# Recognition of a MarR family regulator by a helical minibinder

The starting design was an 88-residue minibinder that laid its first and third helices against a MarR family transcriptional regulator from Actinomycetes. Every structure and outcome described here was computed by a model, and none was measured in the laboratory.

Target sequence: MDEVNVLPQQLDLTAGLIRSSALVQDILAAASAEHGLTPQQSQLMCVVGDTPSSMVRLGALLRIGKSSMTGLVHRAEQAGLIQRAPDPGDGRSTLIMLTAEGRRANSAFRATVGERIEHIIATLSAAERSNLTAALSRVALTNQAPQTWPTEQED

Starting binder: GKSLKEKFQELIKKFYKKAMKAFKKYKGDIKKFEKEFEKLKKDLVKEFKKYGEKHKKDFSEEEFEDYLEQISILVKYYFKQIKRKFKQ

Backbone model:
Amino acid sequence: MDEVNVLPQQLDLTAGLIRSSALVQDILAAASAEHGLTPQQSQLMCVVGDTPSSMVRLGALLRIGKSSMTGLVHRAEQAGLIQRAPDPGDGRSTLIMLTAEGRRANSAFRATVGERIEHIIATLSAAERSNLTAALSRVALTNQAPQTWPTEQED
Amino acid sequence: GKSLKEKFQELIKKFYKKAMKAFKKYKGDIKKFEKEFEKLKKDLVKEFKKYGEKHKKDFSEEEFEDYLEQISILVKYYFKQIKRKFKQ
Repeated sequence: MDEVNVLPQQLDLTAGLIRSSALVQDILAAASAEHGLTPQQSQLMCVVGDTPSSMVRLGALLRIGKSSMTGLVHRAEQAGLIQRAPDPGDGRSTLIMLTAEGRRANSAFRATVGERIEHIIATLSAAERSNLTAALSRVALTNQAPQTWPTEQED
Repeated sequence: GKSLKEKFQELIKKFYKKAMKAFKKYKGDIKKFEKEFEKLKKDLVKEFKKYGEKHKKDFSEEEFEDYLEQISILVKYYFKQIKRKFKQ
């Protein structure tokens, strides 16, 4: 990356989104490391959350293939973060859900990420935060962005 | 003895089998299924609590309460998913 240190003006929307995404990914990776988790373990726990989920659904959300998904689930199970349960929707499949340790690890990870996000947006006004929330929500929902970060208001 | 995790998994599997059996038995009568499901839920919670009391020195109260929460999550999920089958 070339040194671009004299941009006193506003980034355009595309650049703003791309650079903000990179910043968020750095926060996620650092928070994972702080809690002794691989990035894949953090992502799996976050996606599962409080919603028991099939391997197929999780693979689609995580955008990884069956063999990679099987390996991830095996390692997370060996680490005590997830467990399996029978699937009433399809008797030939299993559900993945968090263990007690997985729930605690996920809560701690999410709290660290939340703190870091609050820190990087600290200079935004209340109006700016409200407008940003509304715009990002519209973009994500209209385009059916994957539910990779469950919210507390979701039933 | 069994760990708290192993007992949880044992009881959930038993609950699943009984819940699916109740669904098949009461397939045309969602009200009867709901009544039986509630009984199965109470039995599951009662049995897990009985195991927890018997073995309370083997785990923390926090760990036990976390498994009770997991039971609640899974039972709610099972109820929702099985009720969808009545619409099919």

The binder's first helix set F8 against target Q83, and Y16 and M20 against the target's P86–P88 loop. Its third helix ran from target A100, R103 and R104, across a strand surface bearing A85, L95 and M97 beside target P52, to that same loop. Each mutant carried one or more swaps in the binder, made on the best design so far and compared with it.

## 1. L74Q

Binder L74, in the third helix, rested against target P52, A85 and M97. With glutamine there, predicted affinity was far lower, and the model could not place the binder reliably. A polar amide probably suited this nonpolar patch poorly, since burying it sacrifices hydrogen bonds to water.

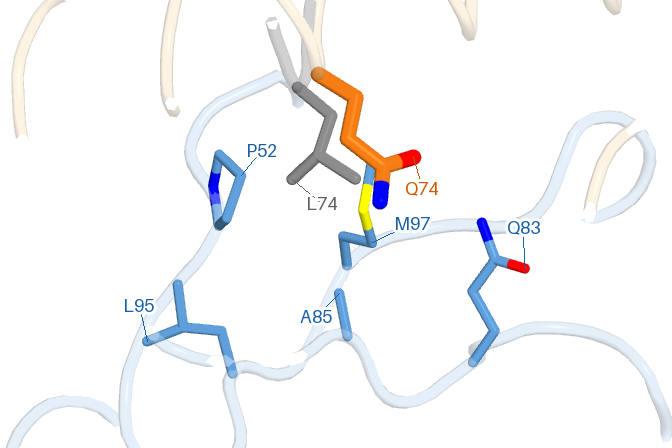
L74Q among target P52, Q83, A85, L95 and M97, with the old side chain gray, the new one orange and target residues blue. Each close-up shows one of several predicted models, with close polar atoms joined by dashes; a bond that most other predictions lack is treated as absent in the text.

## 2. E69A

In the third helix, E69 lay against target R103. Shortening it to alanine left predicted affinity about the same, and the swap was not kept. Alanine only grazed the arginine, suggesting that the original contact contributed little.

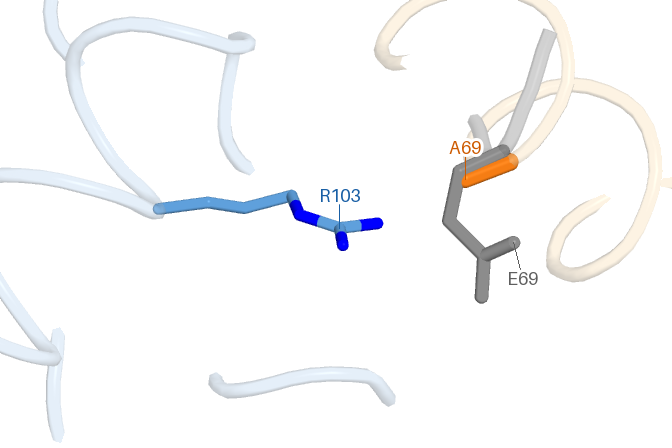
E69A beside target R103.

## 3. E69Q

The same glutamate next to target R103 became glutamine, similar in size but neutral. By the model, this mutant was about as likely to bind as the starting design, which stayed in place. Glutamine preserved the packing, so a negative charge appeared dispensable here.

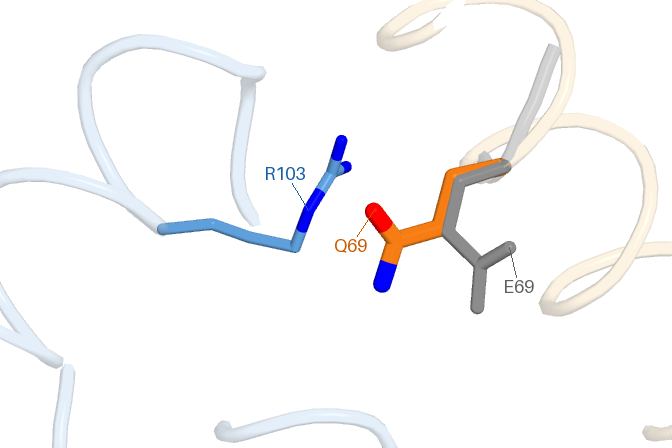
E69Q with target R103.

## 4. E62N and K80Y

Both swaps lay in the third helix, where E62 brushed target R104 and K80 had no lasting contact with the target. Predicted affinity hardly moved, and neither was retained. Neither new side chain engaged the target steadily, consistent with peripheral positions.

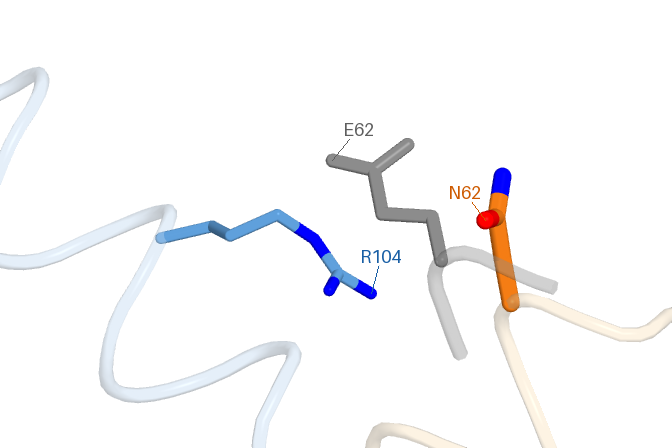
E62N near target R104.

## 5. Q70N

Binder Q70, in the third helix, hydrogen-bonded to target Q83 and leaned on target T99. The asparagine mutant was predicted to bind about as tightly and was set aside. Its shorter amide met target M97 and hydrogen-bonded to target R103 and the backbone of target L98, apparently trading one set of contacts for another of similar worth.

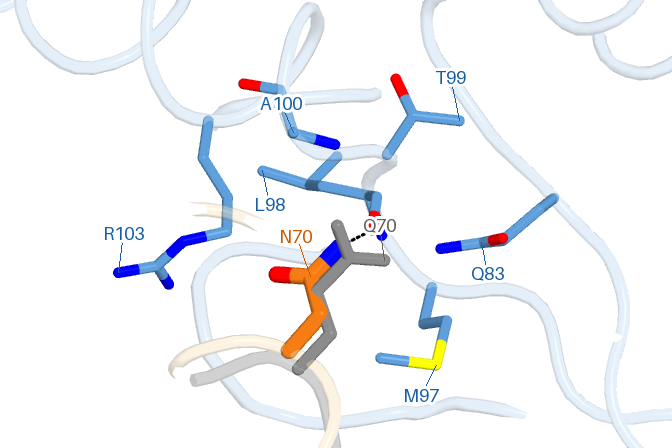
Q70N amid target Q83, M97, L98, T99, A100 and R103.

## 6. Y78M

Farther along the third helix, Y78 hydrogen-bonded to the backbone of target P86 and lay against target P88. Methionine made the binder less likely to bind, by the model, and no dependable pose emerged. Flexible and lacking a hydroxyl, it probably could not replace a ring that both covered a proline and donated a hydrogen bond.

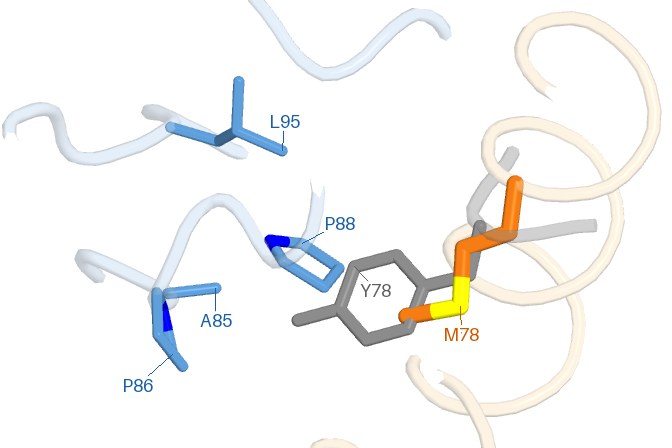
Y78M beside target A85, P86, P88 and L95.

## 7. Q70E

This swap put a negative charge where Q70 met target Q83 and T99. Predicted affinity was higher, and the mutant became the best design so far.

Glutamate kept both contacts while adding a hydrogen bond to the backbone of target A100 and a salt bridge with target R103. Elsewhere, binder Q9 gained a hydrogen bond to the backbone of target R84. A carboxylate likely suited the start of this target helix, where a backbone NH and an arginine were both within reach.

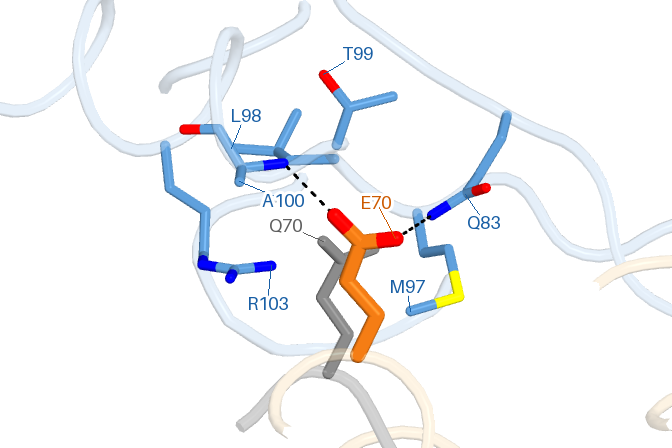
Q70E among target Q83, M97, L98, T99, A100 and R103.

## 8. F8Y, D66E and Y78L

Binder F8 touched target Q83, third-helix D66 met target A100 and formed a salt bridge with target R104, and Y78 held target P86 and P88. The combined mutant was predicted to bind far more weakly and was dropped. Its placement was uncertain. Losing Y78 was a plausible cause, given the methionine result, but the swaps could not be separated.

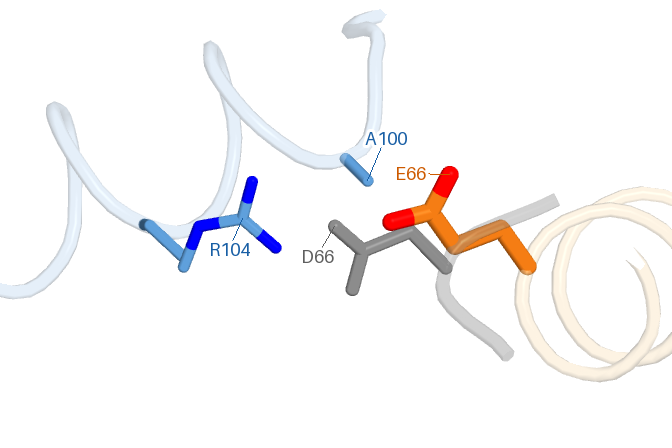
D66E next to target A100 and R104.

## 9. I12T, K13R and D66R

In the first helix, I12 and K13 only skimmed target P86, while D66 in the third sat against target A100 and paired with target R104. Predicted affinity fell steeply, and the model found no convincing arrangement. Arginine at 66 may have turned attraction into repulsion, although the first-helix swaps may also have contributed.

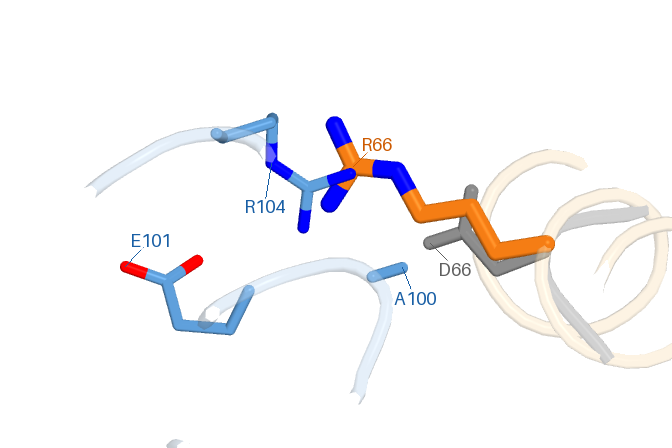
D66R, overlaid on the earlier design's pose, with target A100, E101 and R104.

## 10. E70W and L74V

Binder E70 linked target Q83, T99, A100 and R103, and L74 covered target A85 and M97. By the model, this mutant was much less likely to bind, and its contacts could not be read with confidence. Bulky tryptophan presumably could not reproduce the carboxylate's bonds, while valine is shorter than leucine and less comfortable in a helix. Either or both could have been responsible.

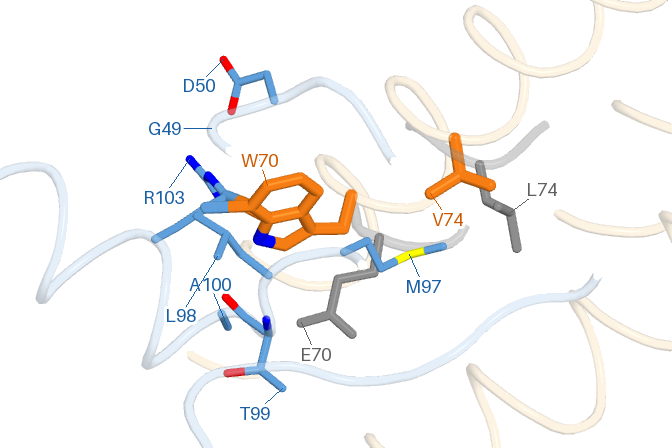
E70W and L74V with target G49, D50, M97, L98, T99, A100 and R103.

## 11. Y16H and I73P

Binder Y16 lay along target P86, D87 and P88, and third-helix I73 pressed against target P52, M97 and R103. Together the swaps gave far lower predicted affinity, so the Q70E design remained the best so far. No trustworthy pose resulted. Proline, which lacks a backbone NH, may have distorted the third helix, though it was not tested alone.

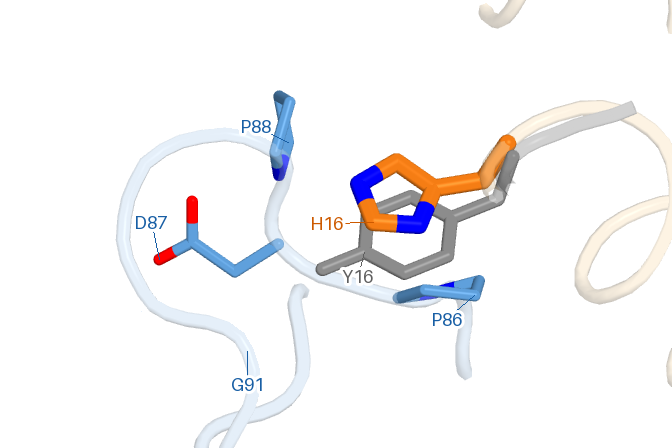
Y16H beside target P86, D87, P88 and G91.

## 12. K13Q, Y67K and Y77H

Binder K13 made glancing contact with target P86. In the third helix, Y67 grazed target Q83 and Y77 rested on target P52 and L95. The mutant was predicted to bind more tightly, and all three swaps were carried forward.

Binder Q13 now settled against target P86, K67 hydrogen-bonded to target Q83, and H77 both touched target P52 and hydrogen-bonded to its backbone. Well-placed hydrogen-bond donors may explain the gain, but no single swap could be credited. Binder E70 lost its salt bridge with target R103, suggesting that this pairing was not essential.

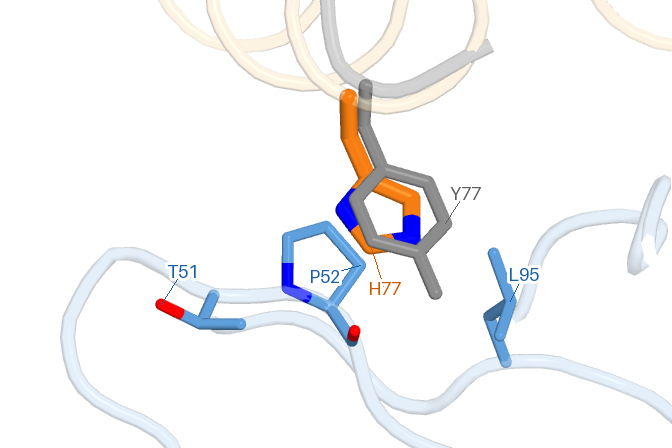
Y77H near target T51, P52 and L95.

## 13. Q13E, E70Q and H77Y

Before these swaps, Q13 lay on target P86, E70 engaged target Q83, T99 and A100, and H77 was hydrogen-bonded to target P52. Predicted affinity was much lower, and the mutant was discarded.

Binder E13 scarcely reached target P86. Q70 kept the bond to target Q83 and met target M97, but lost the backbone bond to target A100. Y77 touched target P52, P88 and L95 without a hydrogen bond. Binder D66 also switched its salt bridge from target R104 to R103, while M20 lost contact with target P88 and I73 with target R103. The missing backbone bonds may have let the whole interface shift.

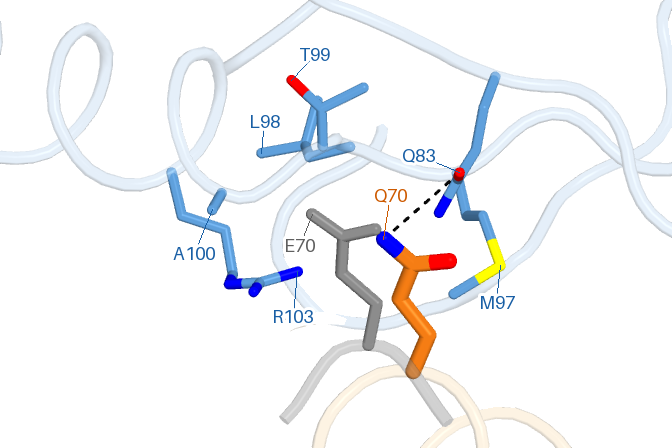
E70Q amid target Q83, M97, L98, T99, A100 and R103.

## 14. E62K and Q81E

Toward opposite ends of the third helix, E62 brushed target R104 and Q81 just reached target P88. This mutant was more likely to bind, by the model, and became the best design so far.

The contacts did not explain why: K62 brought a like charge near target R104, and E81 still only grazed target P88. An effect on charge interactions within the binder was possible but unproven.

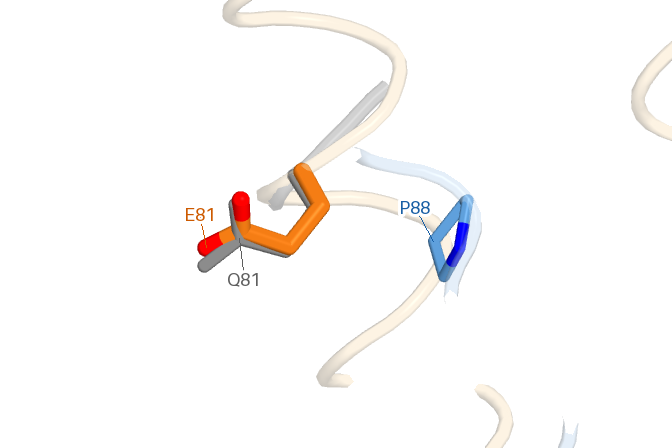
Q81E beside target P88.

## 15. Y16H

The tyrosine spanning target P86, D87 and P88 was now swapped alone. Predicted affinity was essentially unchanged, and Y16 stayed. Histidine kept only the contact with target P86, against which binder I12 now also packed. A smaller ring seemed sufficient, pointing to I73P as the likelier cause of the loss in mutant 11, although the background had changed.

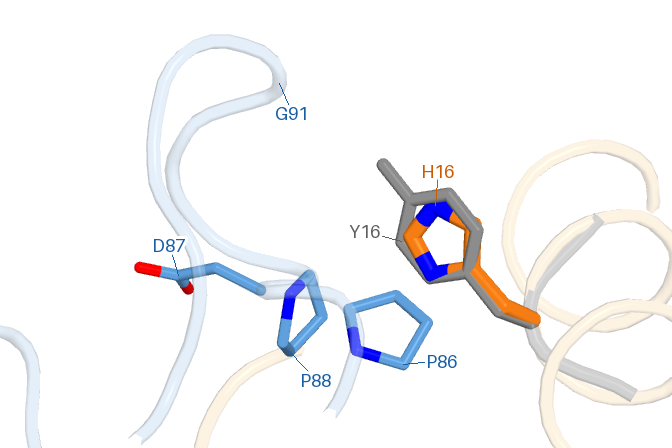
Y16H with target P86, D87, P88 and G91.

## 16. I82L

Late in the third helix, I82 sat against target P88. The leucine mutant was predicted to bind about equally well and was not adopted. Leucine maintained that packing, as expected of a similar nonpolar side chain. Binder H77 lost its hydrogen bond to the backbone of target P52, so that bond alone was probably not decisive.

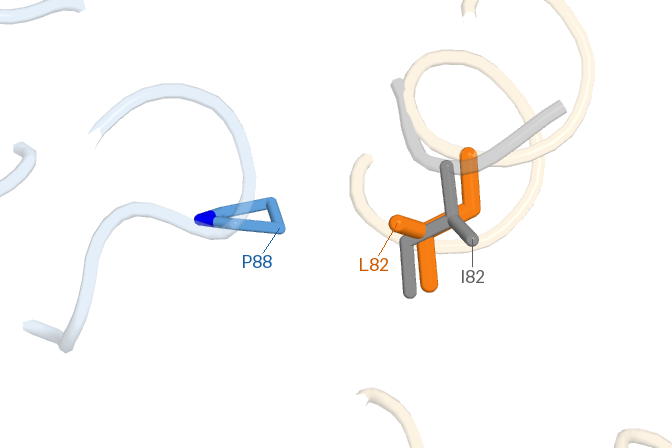
I82L next to target P88.

## 17. M20V, E69A and Y78I

Binder M20 touched target P88, E69 by now formed a salt bridge with target R103, and Y78 still held target P86 and P88. Predicted affinity dropped sharply, and the swaps were rejected. The model gave no reliable complex. Because E69A had been tolerated earlier and Y78M had not, losing the tyrosine was the leading suspect, though the shorter residue at 20 and removal of the newer salt bridge could also have mattered.

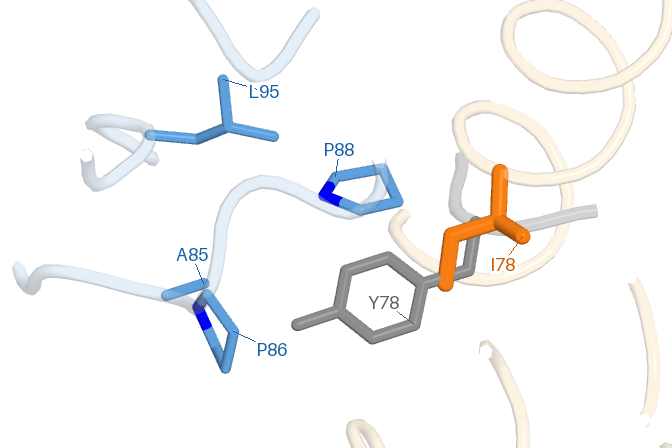
Y78I among target A85, P86, P88 and L95.

## The final design and what the target favored

The best design overall was mutant 14, which carried K13Q, E62K, Y67K, Q70E, Y77H and Q81E. Its predicted affinity was far higher than that of the starting design, and its interface was modelled with confidence.

Final binder: GKSLKEKFQELIQKFYKKAMKAFKKYKGDIKKFEKEFEKLKKDLVKEFKKYGEKHKKDFSEKEFEDKLEEISILVKHYFKEIKRKFKQ

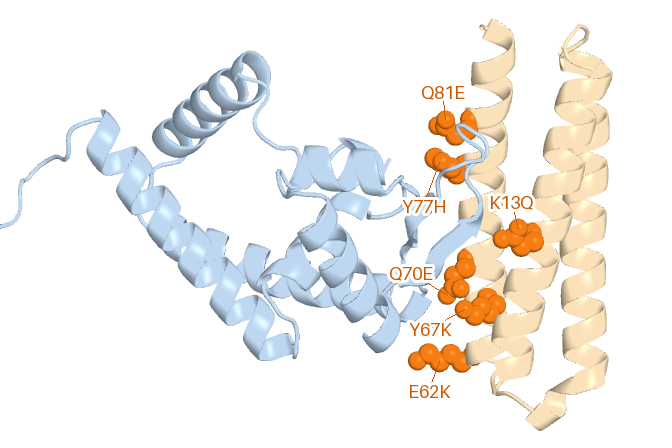
The final complex, with the target pale blue, the binder pale orange and side chains that differ from the start as orange spheres.

The predictions favored a nonpolar center, with binder I73 and L74 covering target P52, A85 and M97. At the target's P86–P88 loop they favored tyrosine at binder position 78, offering both a ring and a hydrogen-bond donor. Binder Y16, M20 and I82 completed that packing, with histidine tolerated at 16 and leucine at 82.

Around this center, the predictions favored polar side chains. Glutamate at binder position 70, bonded to target Q83 and the backbone of target A100, had the clearest support. Binder Q13, K67 and H77 were favored as a group, as were K62 and E81. Binder D66 paired with target R104 but was never changed alone, and position 69 accepted neutral residues in the starting design.

The changes most clearly disfavored were a polar amide at 74 and replacement of Y78. On the less direct evidence of combined swaps, the predictions also argued against proline within the third helix, tryptophan at 70 and a positive charge at 66.